The target was a 5'(3')-deoxyribonucleotidase from Moorellaceae. Its site comprised β-strand residues with neighbouring helices and loops, and was met by a 69-residue minibinder with a short strand and two helices.

Target sequence: MLKRNIQKGYKMRVGVDIDNTVANLNEELVKRYNVSLEVYPSPDLPGGFFSTEEGLELLAQAKPLPGAAEVLRALSRAGHEVLYITSRPVLAINFTREWLKAWGFPRGGIVFVPRGFKKVFAACYGSDIFFEDDPGEALGLQEVGTWVYMLEWPYNSNVEGVRIQRFSSWEEIEESLDCFSQYRMVL

Starting binder: QFALESIDGDKDFGGLSKKIRKKYFDAMEILEKKMEELAASGSENADEELEAFKDELAEKFIEENKAEQ

This is the structural model for those sequences.
Amino acid sequence: MLKRNIQKGYKMRVGVDIDNTVANLNEELVKRYNVSLEVYPSPDLPGGFFSTEEGLELLAQAKPLPGAAEVLRALSRAGHEVLYITSRPVLAINFTREWLKAWGFPRGGIVFVPRGFKKVFAACYGSDIFFEDDPGEALGLQEVGTWVYMLEWPYNSNVEGVRIQRFSSWEEIEESLDCFSQYRMVL
Amino acid sequence: QFALESIDGDKDFGGLSKKIRKKYFDAMEILEKKMEELAASGSENADEELEAFKDELAEKFIEENKAEQ
């Protein structure tokens, strides 16, 4: 899957969403607030929830999705550029930085954009691939030429696109790293 | 609303080039101005107009990136 768009020695620009792509916020939402995962964004949460003290505490309690940091570290060690792109509120900057650091995510820039704006940034940056879960962001990203790897959740079950490849766990990506490592040549 | 940071807290934002940083800030300022304009207009089509504008801006960057290669 990943290797179909990669030539030997090519350095990719890898965009990575945070919430519900590498950080399991949905588990906390279901557990604490009985949030339904059938629709995104959830109508069960008020607007601006994640700018509140309660919302920020929920971000603090989210655990990484298994395998995410390991896969991203492997991509970074192969010479690919990892860039985190998030629609978290700007007031969560320091928390977001410390959370990624604490869970061993590879070094990289962190870009904060309003929801719905990732396609503009991806066009600006020239992203090769993008890990994402948000249906609207994924559709927009693939429209501007970015190849999207979409982590499956109920709210994105019907999302399809020419440049969208779905995956159910980071272990699927990890299992393809041996094939992918043929394209990890560093120049 | 928008910001740049890095895991290491370095001033190069994890190696993101100055060119890309400028494009990002310029794009976000342009989009904020467009959002303010649409809000002030009272247009019932503001959401569709904003989406069309995002697509136009993205196409502009795609063309710029081609010209710079």

All structures and binding outcomes were computed, and none were measured. Each mutation was made in the binder and compared with the template, the best design up to that point.

## Trial 1: Q1R

Introducing Q1R left predicted affinity about the same. Both side chains at the binder's N-terminus only grazed target V90, F112, V113 and P114, and the mutation was not kept.

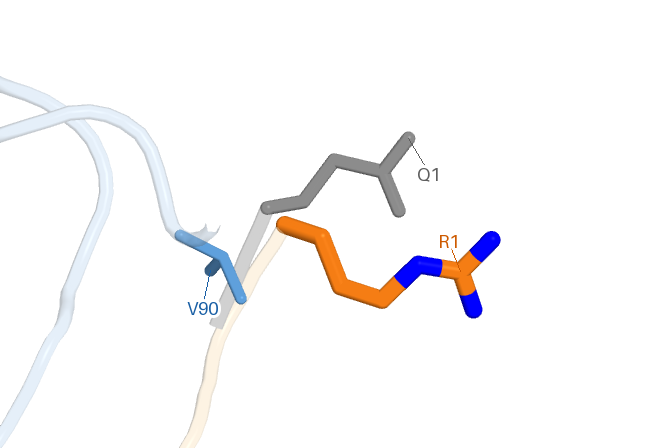
Q1R near target V90, with the old side chain in gray, the new one in orange and target residues in blue. Throughout, dashed lines are the polar contacts of just the one model drawn; a bond that most other predictions lack is treated as absent in the text.

## Trial 2: S6N

In silico, the S6N variant's affinity was on par with the template's. The strand serine had brushed target R97 and G108 to I110, whereas the new residue hydrogen-bonded to R97 through its backbone. Binder F2 gained packing while A3, L4 and E5 lost some. The template stood.

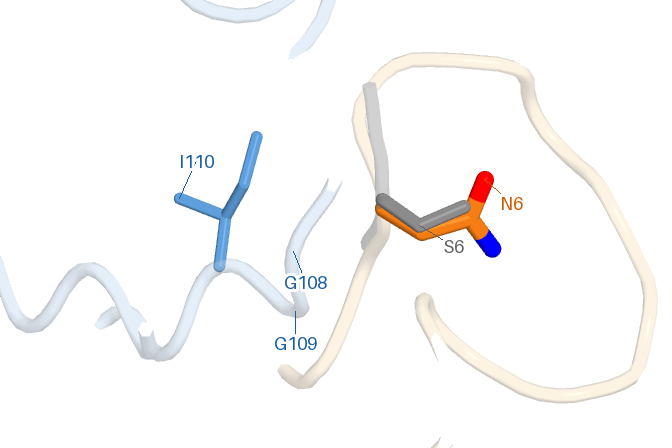
S6N with target G108, G109 and I110.

## Trial 3: E51L

The E51L substitution sharply reduced predicted affinity and was discarded. The glutamate, in the second helix, had formed a salt bridge with target K119, while leucine found no stable contact. Binder K54 and I62 also lost packing, suggesting that the charge pair helped seat this helix.

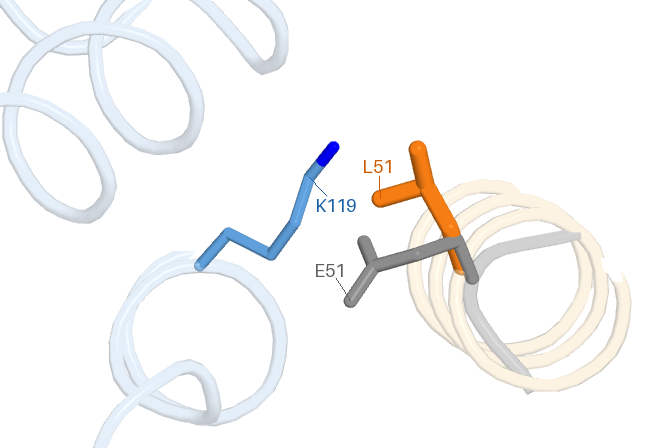
E51L with target K119.

## Trial 4: A27F

Judged against the template, the A27F variant's modelled hold was looser, and alanine was retained. This first-helix position went from grazing target V120 to packing against F117 and V120. Despite further gains elsewhere, binder M28 lost target V113 and F117, and binder L31 lost V120. The ring may have displaced its neighbours.

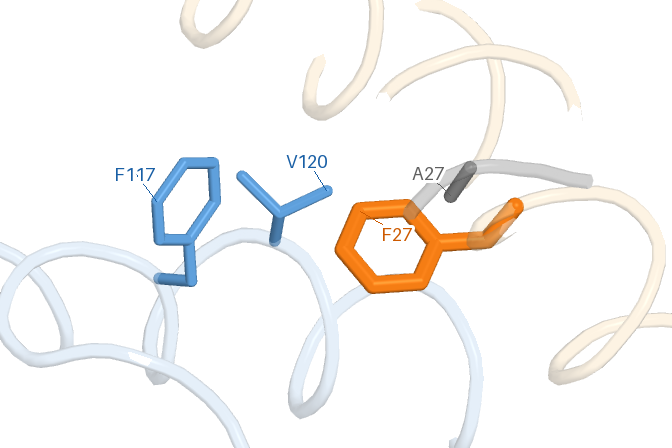
A27F with target F117 and V120.

## Trial 5: K23I

With K23I, the target was expected to be held about equally tightly. Lysine and isoleucine both lay against target C124 from the first helix, so the charge appeared dispensable. The template was unchanged.

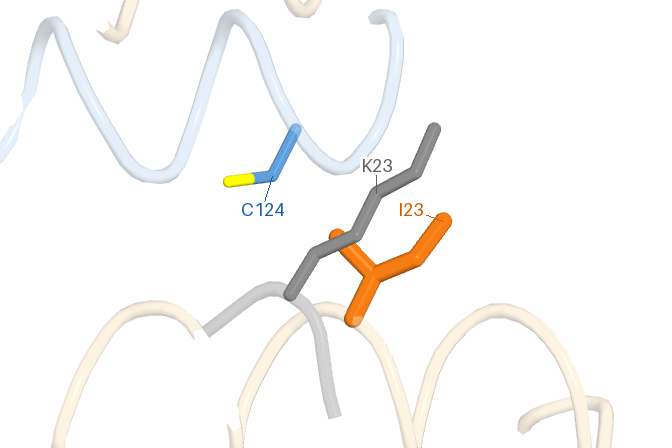
K23I with target C124.

## Trial 6: G14E

Introducing G14E lowered predicted affinity, and it was dropped. The loop glycine had skimmed target G108 and G109, whereas glutamate barely reached target E81. Binder K11 and D12 moved against target R107, bringing K11 near a like charge, and binder E5, I7 and M28 lost packing. Glycine may have allowed a loop shape that glutamate disfavoured.

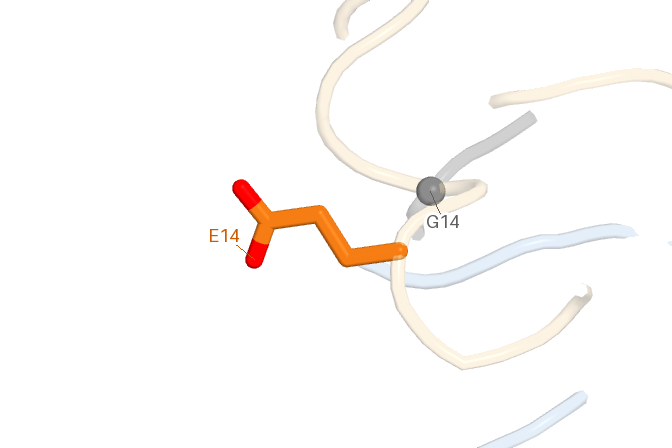
G14E, with the old binder superposed on the new pose and no target residue near enough to draw.

## Trial 7: E5V

In silico, the E5V variant's affinity improved, and it became the template. Valine gave up the salt bridge to target R97 but kept the packing against I93, R97 and I110 and the backbone hydrogen bond to I110. Removing a charge that is costly to bury beside isoleucines may have helped. Binder F2 also gained packing against target V113, P114 and F117, although it had done so in neutral trials too.

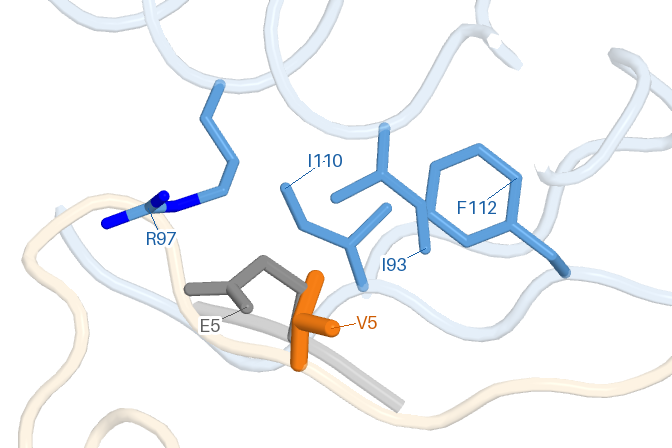
E5V with target I93, R97, I110 and F112.

## Trial 8: N65Y

The N65Y substitution was neutral for predicted affinity and was not kept. Late in the second helix, a hydrogen bond to the backbone of target A123 gave way to packing against target R13 and G126, apparently an even trade.

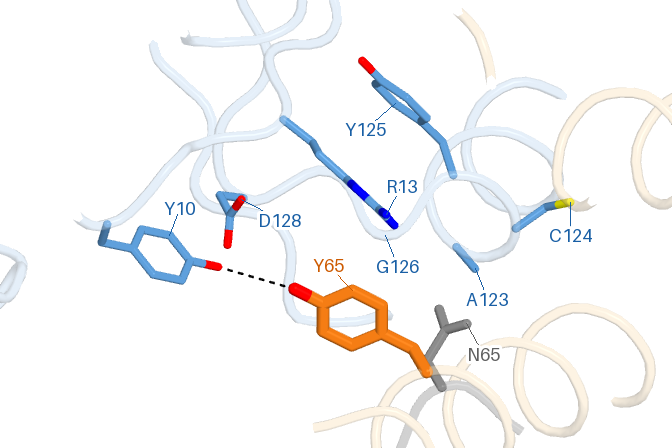
N65Y with nearby target residues, including R13, A123 and G126.

## Trial 9: F2I

Judged against the template, the F2I variant's computed hold was looser, so phenylalanine stayed. The ring, just before the binder's strand, had covered target V113, P114, F117 and F121, but isoleucine reached only V113 and F121. A new salt bridge from binder D8 to target R107 apparently could not offset the lost hydrophobic coverage.

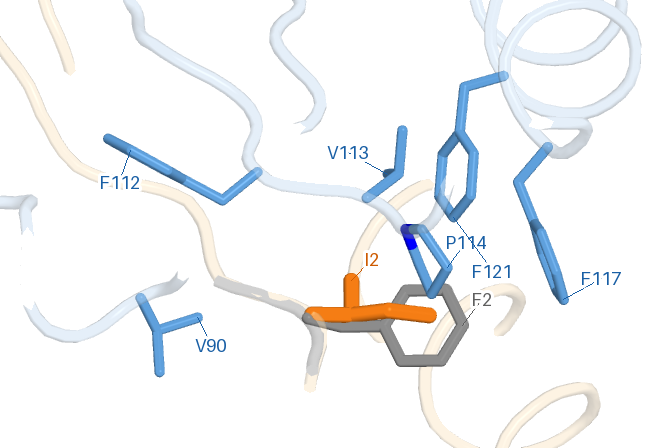
F2I with nearby target residues, including V113, P114, F117 and F121.

## Trial 10: L31F

With L31F, the target was predicted to be held more weakly, and the template stood. This first-helix position kept target F117 but exchanged F121 for P114. Binder F2 lost its packing against F121, and binder Y24 lost target L83 and switched its hydrogen bond from the F121 backbone to that of F112. The larger ring probably disturbed the cluster around F121.

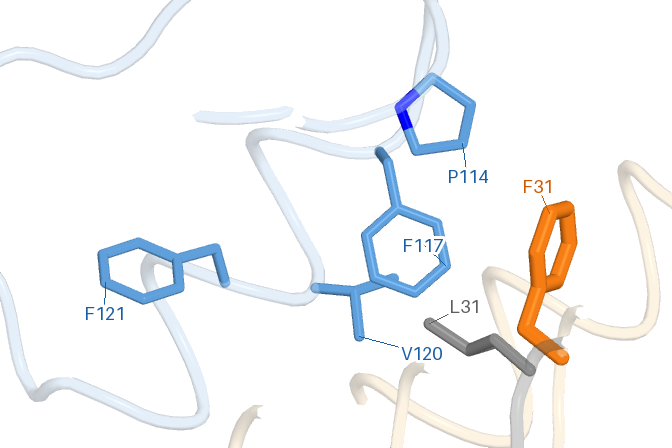
L31F with target P114, F117, V120 and F121.

## Trial 11: I7T

Introducing I7T roughly preserved predicted affinity, and it was not adopted. In the loop after the strand, threonine lost isoleucine's contacts with target R97, K101 and R107, but retained Y84, L100, I110 and the backbone pairing with G108. An added hydrogen bond to the G108 backbone may have compensated.

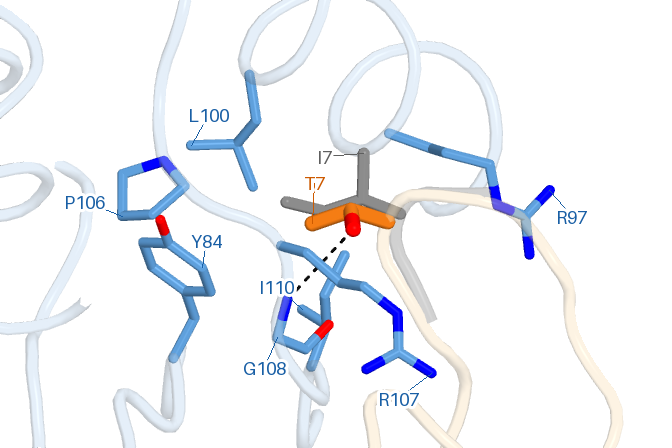
I7T with nearby target residues, including Y84, L100, G108 and I110.

## Trial 12: Y24F

In silico, the Y24F variant's affinity improved over the template's, and it was carried forward with E5V. Both rings packed from the first helix against target L83, V111, F121, C124 and Y125. Removing the hydroxyl sacrificed a hydrogen bond to the F121 backbone, which may not have repaid burying a polar group in this hydrophobic pocket. Binder I62 also gained packing against target A123, and binder N65 a hydrogen bond to the backbone of target C124.

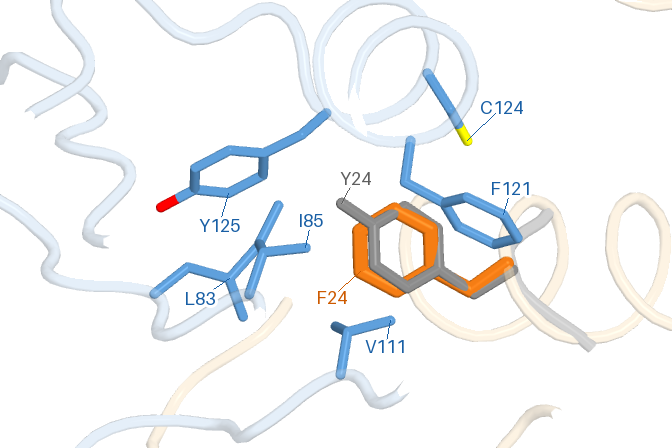
Y24F with target L83, I85, V111, F121, C124 and Y125.

## Trial 13: V5I

The V5I substitution was neutral with respect to modelled affinity, and valine stayed. Isoleucine kept valine's contacts and added target F112, while binder I7 lost its backbone hydrogen bond to target R97.

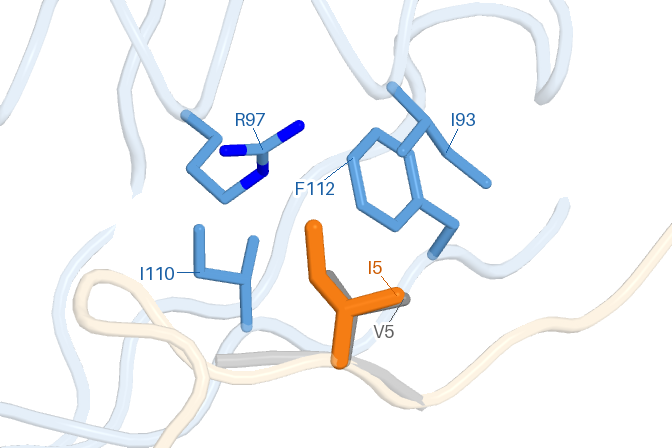
V5I with target I93, R97, I110 and F112.

## Trial 14: V5G

Judged against the template, the V5G variant's predicted hold was neither firmer nor looser, and it was not kept. Glycine retained only the backbone hydrogen bond to target I110, while binder A3 and L4 gained packing against target V90 and V111. The earlier gain at position 5 therefore probably owed more to removing glutamate than to valine's packing.

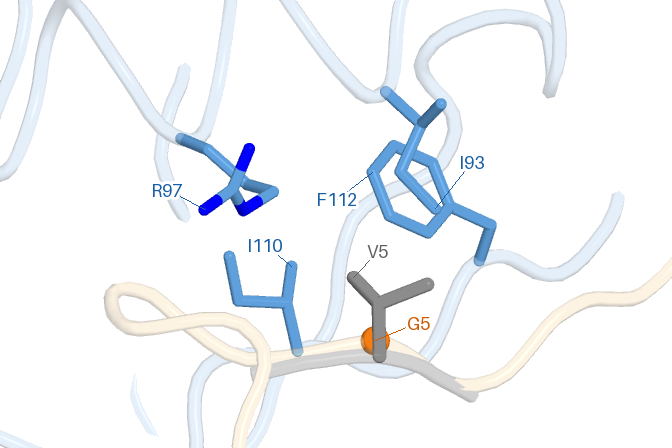
V5G with target I93, R97, I110 and F112.

## Trial 15: F61E

With F61E, the target was expected to be held about as tightly, and the template stood. Glutamate in the second helix still met target A123 and C124 but lost V120, and binder I62 and N65 gave up the contacts gained with Y24F. The contacts did not explain this tolerance.

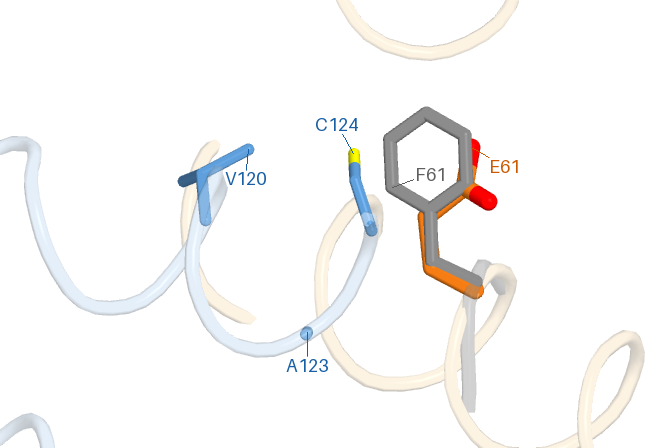
F61E with target V120, A123 and C124.

## Trial 16: A3V

Introducing A3V left computed affinity about level, and it was not adopted. The strand's backbone hydrogen bond to target F112 persisted, while side-chain packing shifted from F112 to V90 and I93.

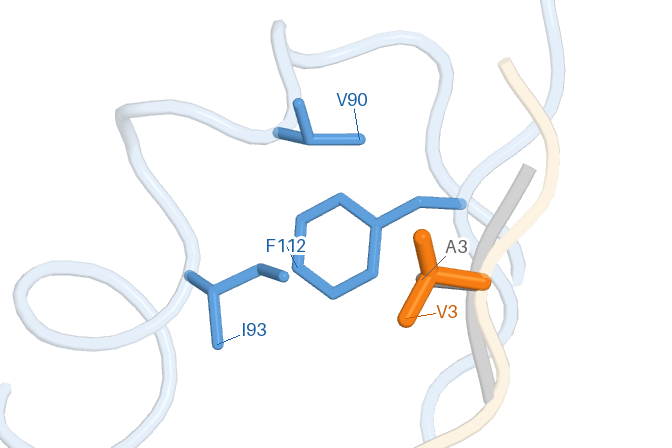
A3V with target V90, I93 and F112.

## Final design

The best design was E5V+Y24F. Its predicted binding was far better than that of the starting binder, and its interface was modelled with confidence.

Final binder: QFALVSIDGDKDFGGLSKKIRKKFFDAMEILEKKMEELAASGSENADEELEAFKDELAEKFIEENKAEQ

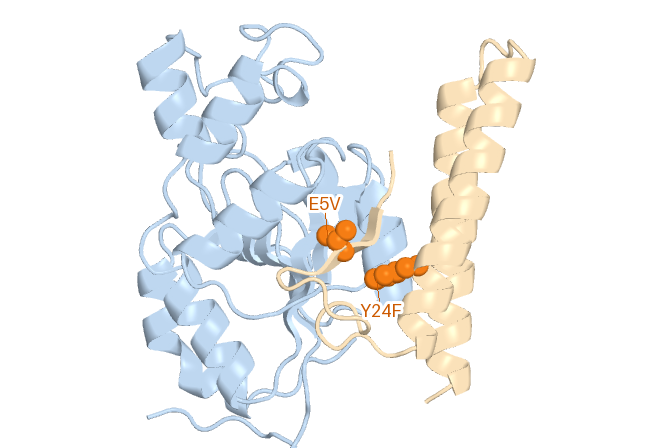
The final complex, with the target in pale blue, the binder in pale orange and the side chains that differ from the start as orange spheres.

The predictions favoured a binder whose positions 3, 5 and 7 paired through the backbone with target F112, I110 and G108. Side chains mattered less there: position 5 did better with valine than glutamate and accepted isoleucine or glycine, while positions 3 and 7 tolerated valine and threonine, respectively.

Around target F117 and F121, the predictions favoured closely fitted hydrophobic residues, with phenylalanine at binder positions 2 and 24, alanine at 27 and leucine at 31. They also favoured binder E51 opposite target K119, and glycine at binder position 14. Positions 1, 6, 23, 61 and 65 each tolerated the one replacement tried.

The features to avoid, by these predictions, were glutamate at binder position 5 or 14, a hydroxyl on the ring at 24, a smaller side chain such as isoleucine at 2, phenylalanine at 27 or 31 and, above all, loss of the E51 salt bridge.